# Substitutions in a minibinder against a cyanobacterial DUF1795 protein

The starting design is a 70-residue minibinder that lays one helix and one strand against a DUF1795 domain-containing protein from Cyanobacteriota.

Target sequence: MISVSACAANPPLNNWKIYQNPRYGFTFPYPDQWQAQPPPENQDGQIFSHPDRPEIQIQGFAQSQVELNGLHDGSNFITNQGIKGLLTPTLETTTSRLTLRIYSNQVYYVWEGRSPSSEFAQYYPLFEQIAREYTIP

Starting binder sequence: MTKENRKKLKEFIEIYEKFLEVLEKMVRKKGVGEDLQLIFRANFGEKLRAYVTLEELKELIEELKEKAAQ

Here is the predicted structure of the unmutated complex.
């Protein structure tokens, strides 16, 4: 009923900001109180951290001129933009993460949400919601 | 298995059971792909990768519970 999970997993949509990567043009929403880490000099991506829990993060990065030799290009997920990608949860003992991989026009895009494993079930809906809203140019 | 490793395995099982509950709700709601790839890296020094339907995840959890009971 109420968005009580706004502090844990499901913040209200009206408290979102949109990150657009200045180099590769991909976008994803992030909760407006999450803090941007200093971006890398090559501007290939951005990390946002939960304001009180810096180990809880989302990030997006991309790399150009990638050949698929040795890369898995499978697809199990379609974003709301209609882009096919590979969405993979990785469940580990300390940190777990949800990773979205998209290959398009020789650019390899990777988005990821991570949290402590003990809290990953709580954050998974938020991470998947963000991955669904991921866009590429 | 040592007592310490048994405790860690039980904690890990609890994490995956909570995740299973979330995943079942999301599959029921949206028809999220039944063949999600899962990578498990919690077998105490071994890496596991599962190509998971909900049924396969449930089976894995039961196997881990049996190992923890030994």
């Amino acid at each position: 009923m109420i968005s009580v999970s706004a502090c844990a997993a499901n913040p209200p949509l009206n408290n979102w900001k949109i990150y657009q990567n200045p180099r590769y043009g991909f976008t994803f929403p992030y909760p407006d109180q999450w803090q941007a880490q200093p971006p890398p000099e090559n501007q290939d991506g951005q990390i946002f951290s939960h304001p009180d829990r810096p180990e809880i993060q989302i990030q997006g990065f991309a790399q150009s001129q990638v050949e698929l030799n040795g890369l898995h290009d499978g697809s199990n997920f379609i974003t709301n933009q209609g882009i096919k990608g590979l969405l993979t949860p990785t469940l580990e003992t300390t940190t777990s993460r949800l990773t979205l991989r998209i290959y398009s026009n020789q650019v390899y895009y990777v988005w990821e949400g991570r949290s402590p494993s003990s809290e990953f079930a709580q954050y998974y809906p938020l991470f998947e919601q963000i991955a669904r809203e991921y866009t590429i140019p | 298995m040592t007592k310490e490793n048994r405790k860690k395995l039980k904690e890990f099982i609890e994490i995956y059971e909570k995740f299973l509950e979330v995943l079942e709700k999301m599959v029921r709601k949206k028809g999220v792909g039944e063949d999600l790839q899962l990578i498990f890296r919690a077998n105490f020094g071994e890496k596991l990768r599962a190509y998971v339907t909900l049924e396969e995840l449930k089976e894995l959890i039961e196997e881990l519970k049996e190992k923890a009971a030994q």

The binder's first helix presents F12, I15, Y16, F19, V22 and M26 to a target surface that runs from the E92–T93 loop, across L91 and P89, to the helix bearing F120, A121, Y124 and P125. Alongside, binder residues L38 to R41 follow a target strand, with I39 making backbone hydrogen bonds to P89 and L91, and R41 forming a salt bridge with E92. Every residue mentioned with a number above 70 belongs to the target.

All structures here, and all gains, losses and ties in binding, are computed rather than measured. Each mutant is compared with its parent sequence, the best design up to that point.

## 1. L23M

Where L23M is made, the binder's predicted affinity falls. L23 only grazes target Y124, and the mutant cannot be placed on the target with confidence, so its contacts are unknown. Branched leucine may fit this helix position better than the more flexible methionine. Leucine stays.

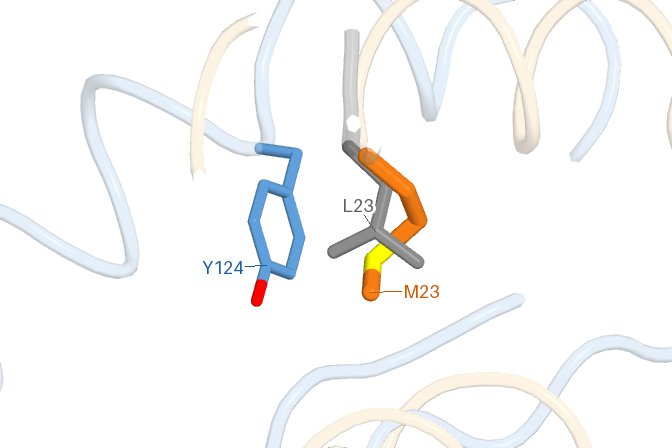
L23M near target Y124, with the mutant laid onto the parent's pose, the old side chain in gray, the new one in orange and the target in blue. Here and below, any dashes link polar atoms that lie close in one sampled model; some don't hold up in repeat predictions, and the text doesn't count them.

## 2. L36A

The L36A mutant's computed affinity for the target decreases. L36 lies in a binder loop and brushes target N76, L87 and Y124. No reliable pose emerges with alanine, so it is only an inference that the lost hydrophobic bulk helps seat the loop. The parent sequence is unchanged.

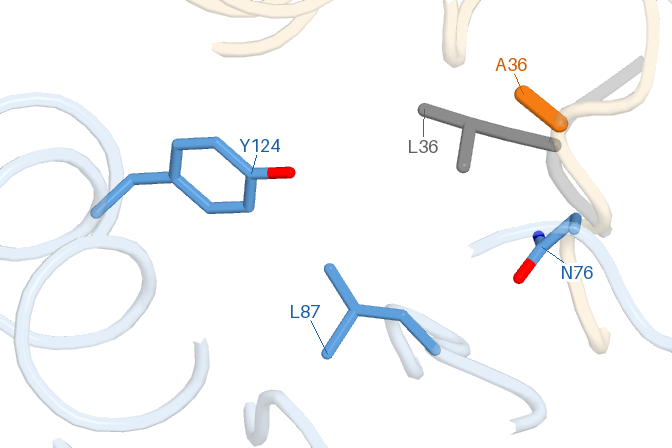
L36A with target N76, L87 and Y124.

## 3. L23Q

For L23Q, the prediction is reduced binding. Glutamine puts a polar amide where leucine skims target Y124, and the bound arrangement is again uncertain. Since nonpolar methionine also loses ground, leucine's shape seems a likelier explanation than polarity alone. L23 is retained.

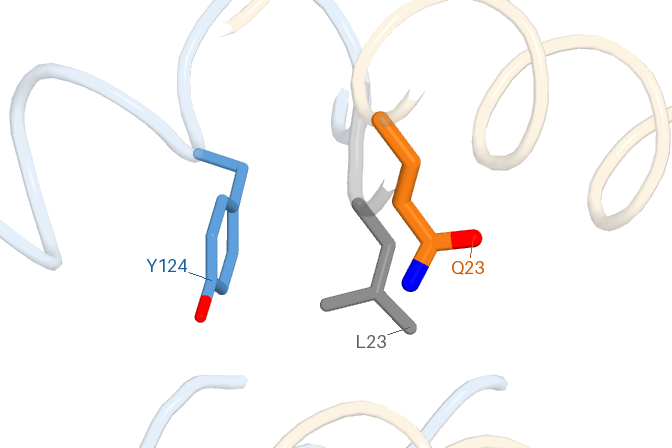
L23Q beside target Y124.

## 4. F40V

The F40V mutant's engagement with the target is predicted to intensify greatly. This binder strand position rests against target L91 with either side chain, and in the mutant binder L38 reaches L91 too. Valine is small and favors β-strands, so it may let the strand settle more snugly than an aromatic ring allows. F40V enters the parent sequence.

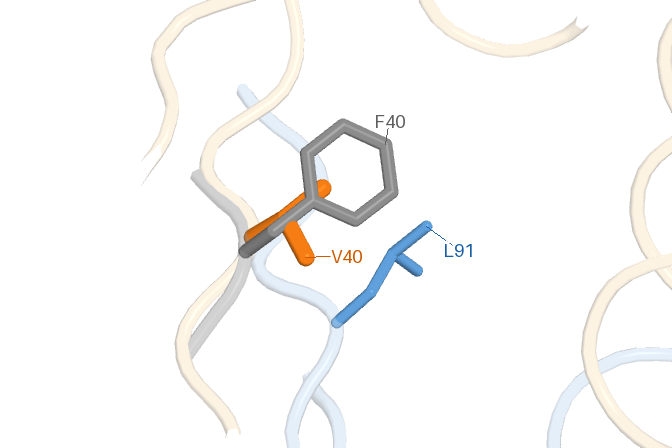
F40V beside target L91.

## 5. V32L

The V32L mutant is expected to bind far less tightly than the parent sequence. In its binder loop, V32 lightly touches target E128 and R132, whereas leucine lies against target F77. The change of partner suggests that the longer side chain repositions the loop, so an added hydrophobic contact need not be an advantage. Valine stays.

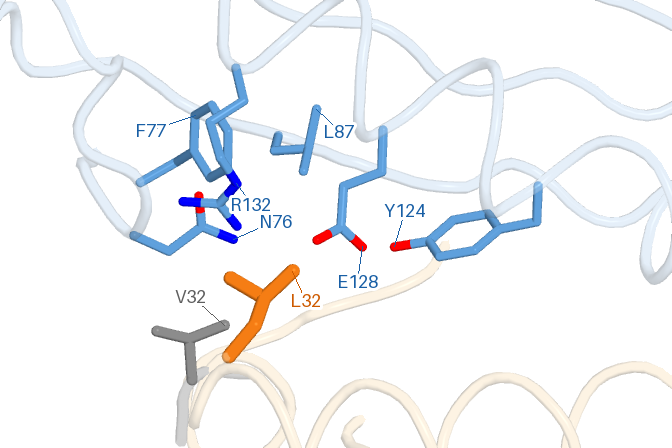
V32L among target N76, F77, L87, Y124, E128 and R132.

## 6. I39L

With I39L, modelled affinity drops steeply. Isoleucine lies against target T88 and T90 while its backbone pairs with P89 and L91. Leucine keeps only the hydrogen bond to P89. Elsewhere, binder F19 loses target A121 and binder L38 loses target L91. Isoleucine's β-branching favors an extended backbone and probably helps hold the two strands together. I39 is kept.

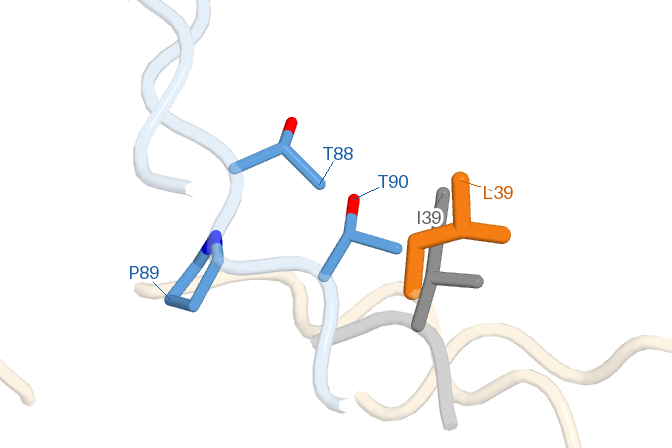
I39L with target T88, P89 and T90.

## 7. K30R and V32A

The predicted affinity of the K30R, V32A double mutant decreases sharply. On the binder helix, R30 gains a hydrogen bond to target Y124 and a salt bridge with E128, although, like lysine, it sits near the positive R132. A32 has no stable target contact, and the backbone of binder N43 gains a hydrogen bond to target T93. The added polar contacts do not explain the loss, and neither substitution can be blamed alone. Both are dropped.

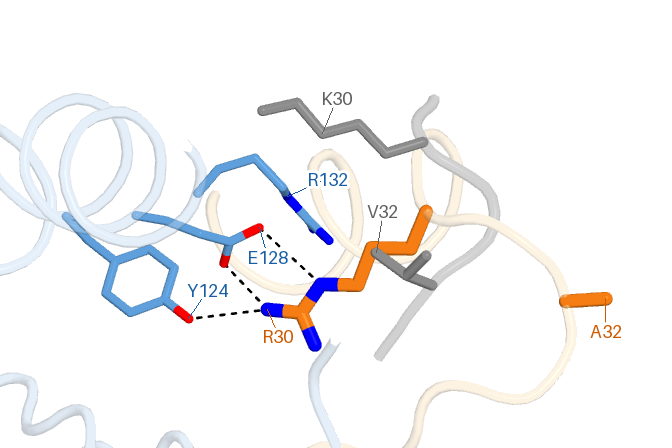
K30R and V32A with target Y124, E128 and R132.

## 8. L36N

For L36N, the calculation gives much weaker binding. In this parent L36 leans on target P89. Asparagine makes no lasting contact, and binder F19 also parts from target A121. Together with L36A, this suggests that the loop needs a sizeable hydrophobic side chain here. Leucine remains.

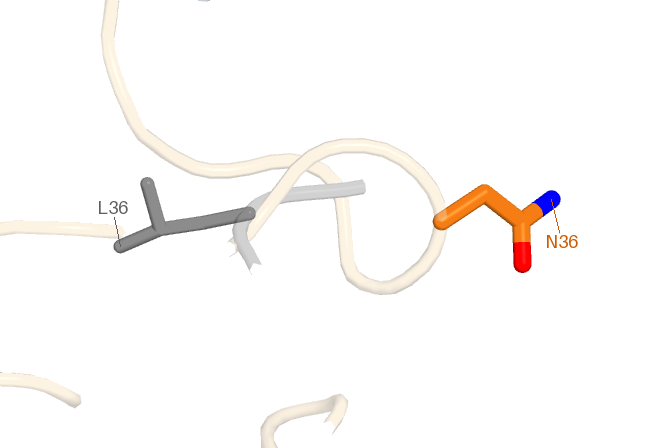
L36N with the parent binder laid onto the new pose and no target residue near enough to draw.

## 9. V32E

The V32E mutant's predicted engagement with the target fades markedly. Valine grazes target E128 and R132, while glutamate only grazes R132 and forms no salt bridge. Binder V40 also loses target L91. A carboxylate without a firm partner may be costly near the acidic E128. The substitution is not carried forward.

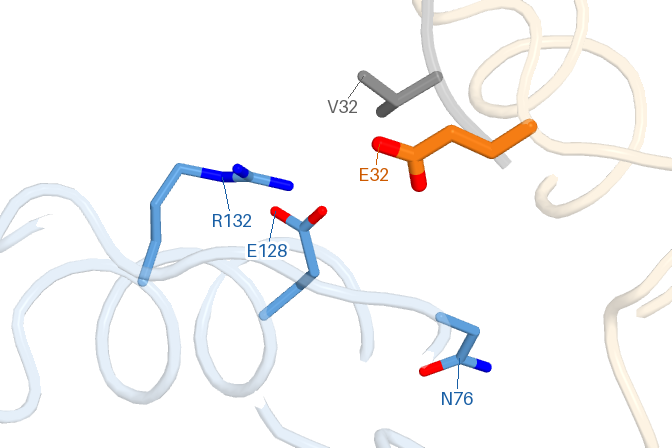
V32E with target N76, E128 and R132.

## 10. F19I

The F19I mutant is predicted to bind less tightly than the parent sequence. From the binder helix, F19 spans target L91, F120, A121 and Y124. Isoleucine keeps the others but loses Y124, so the ring's reach probably matters for covering this hydrophobic patch between the target's strand and helix. F19 stays.

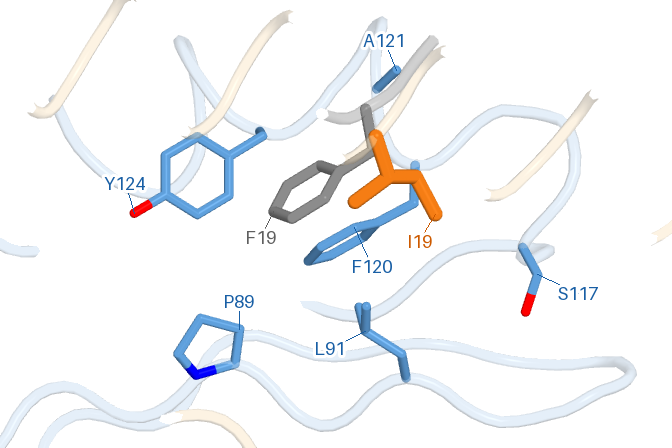
F19I among target P89, L91, S117, F120, A121 and Y124.

## 11. R41K

Where R41K is made, computed affinity falls a long way. Lysine preserves this strand position's backbone hydrogen bond to target L91 and its salt bridge with E92, remains near the like-charged R97, and adds contact with T90. Binder V40 loses target L91, but the contacts hardly explain so large an effect. Positive charge alone appears insufficient, and arginine is retained.

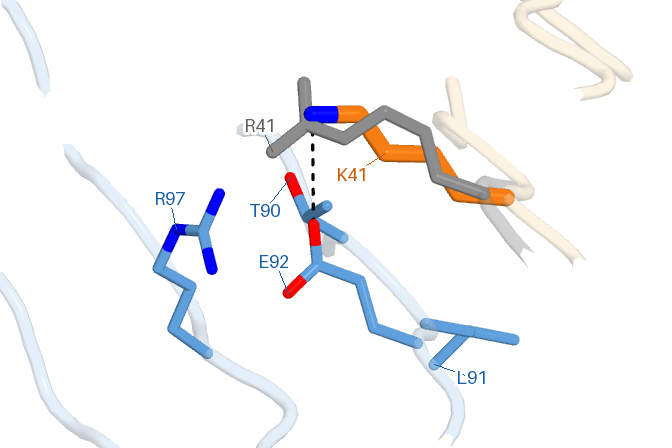
R41K with target T90, L91, E92 and R97.

## 12. K29E

The K29E mutant's predicted affinity for the target increases. Neither side chain at this helix position makes a persistent target contact, yet binder L36 now reaches target L87, and the backbone of binder N43 hydrogen-bonds to T93. The effect is presumably indirect: reversing the charge may ease repulsion among the binder's neighboring R28, K29 and K30. K29E joins F40V in the parent sequence.

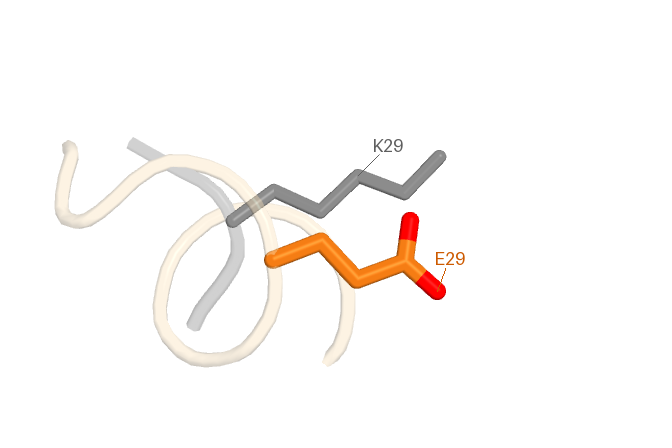
K29E, with no target residue close enough to be shown.

## 13. Y16L and L38I

For Y16L with L38I, the prediction is enhanced binding. On the helix, L16 keeps tyrosine's contact with target L91 but gives up its packing against S117 and its hydrogen bonds to S96, S117 and the E92 backbone. On the strand, I38 keeps target P89 and releases L91.

Binder F12 gains contact with target L91 and E92, while binder F19, L23 and V40 lose A121, Y124 and L91, respectively. A smaller residue 16 may make room for F12, and β-branching may suit the strand, but the contributions cannot be separated. Both substitutions pass into the parent sequence.

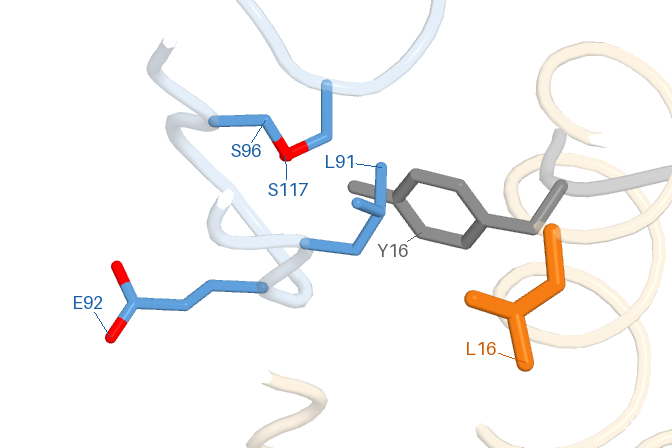
Y16L with target L91, E92, S96 and S117.

## 14. K18H and L36W

With K18H and L36W together, engagement is expected to remain about steady. On the helix, K18 skims target S118 and A121, and H18 only A121. In the loop, W36 keeps target L87, trades P89 for N76 and F77, and hydrogen-bonds to the N76 backbone. Binder V22 gains target Y124, while binder K30 approaches the like-charged R132. Position 36 seems to tolerate a larger hydrophobic group, though the two substitutions could offset each other. Neither is adopted.

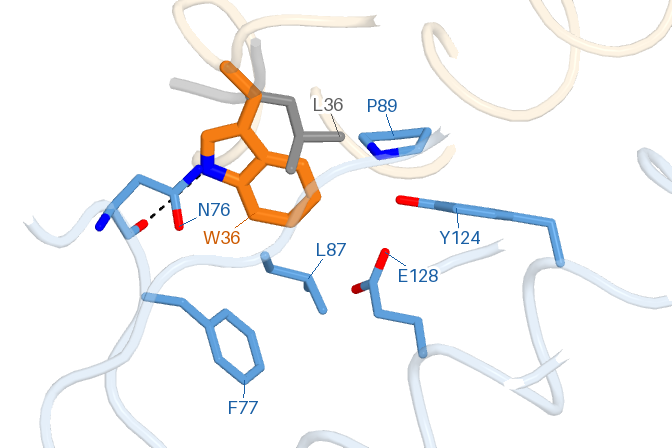
L36W among target N76, F77, L87, P89, Y124 and E128.

## 15. V32E in the current parent sequence

This V32E mutant is predicted to bind about as tightly as its parent sequence. V32 now rests against target R132, and glutamate replaces that contact with a salt bridge. Having a charged partner may offset the cost seen in mutant 9, which lacks K29E, Y16L and L38I. A substitution's effect can thus depend on its background. V32 stays.

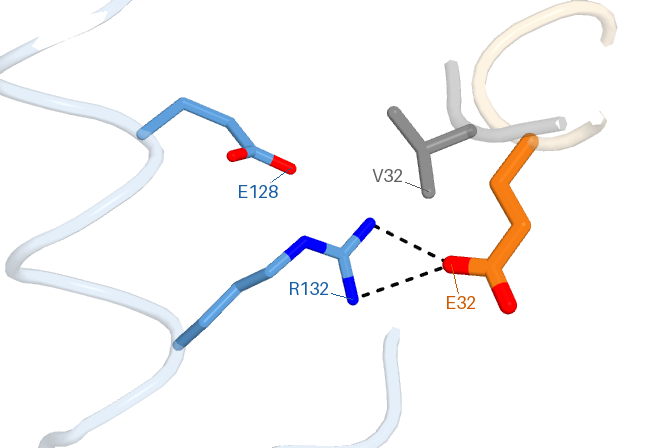
V32E with target E128 and R132.

## 16. V22L

Where V22L is made, modelled affinity is essentially preserved. Leucine keeps valine's contacts with A121 and P125 on the target helix and adds Y124. Binder L23 also gains Y124, but binder M26 loses P125. The extra bulk appears to redistribute packing between the helices without improving it, and valine is kept.

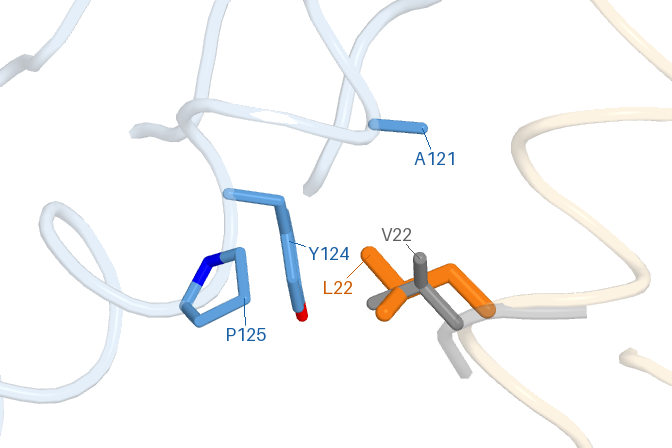
V22L with target A121, Y124 and P125.

## 17. F12D

The F12D mutant's computed affinity decreases. From the binder helix, F12 covers target L91, E92 and T93, whereas aspartate offers only a hydrogen bond to T93. That bond probably cannot repay the lost nonpolar surface, particularly with a negative charge introduced near E92. Phenylalanine remains.

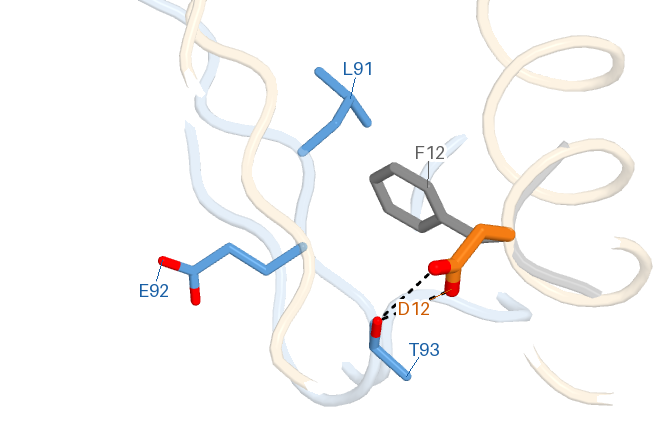
F12D with target L91, E92 and T93.

## The final design

The best design in the series is mutant 13, which carries Y16L, K29E, L38I and F40V. It is predicted to bind far better than the starting design, and its interface is modelled with confidence.

Final binder sequence: MTKENRKKLKEFIEILEKFLEVLEKMVREKGVGEDLQIIVRANFGEKLRAYVTLEELKELIEELKEKAAQ

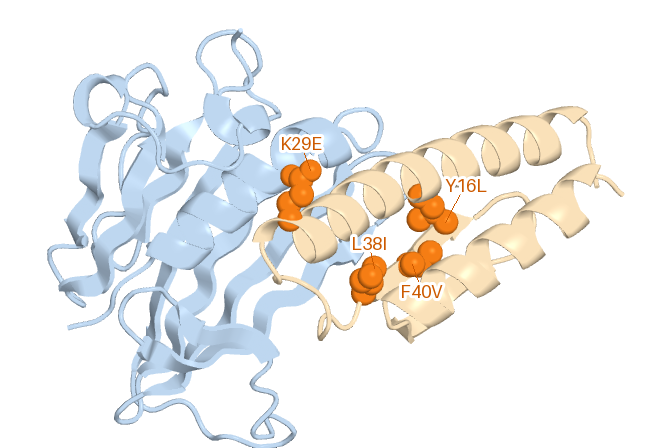
The whole final complex, with the target in pale blue, the binder in pale orange and the side chains that differ from the start as orange spheres.

## What this target wants from a binder

The predictions favor a binder strand paired with the target's backbone at P89 and L91. Binder position 39 does better with isoleucine than leucine, and position 40 with valine than phenylalanine, both consistent with a preference for β-branching. I38 fits that pattern, although it is tested only alongside Y16L. At position 41, facing target E92, arginine is strongly preferred to lysine.

On the binder helix, the predictions favor a hydrophobic face: F12 and L16 around target L91, the F19 ring reaching Y124, and V22 and M26 against the target helix. Leucine serves about equally at 22 and is the best residue tried at 23. Glutamate is preferred to lysine at 29, even without a direct contact. In the binder loop, position 36 calls for a large hydrophobic side chain near target L87 and P89, and valine is the most dependable choice at 32, beside target R132.

The changes to avoid, on these predictions, are small or polar residues at 36, loss of the rings at 12 and 19, leucine at 32, and a charge at 32 that lacks a partner. Seemingly conservative exchanges on the strand can be very costly, and extra hydrogen bonds or salt bridges do not by themselves bring tighter predicted binding.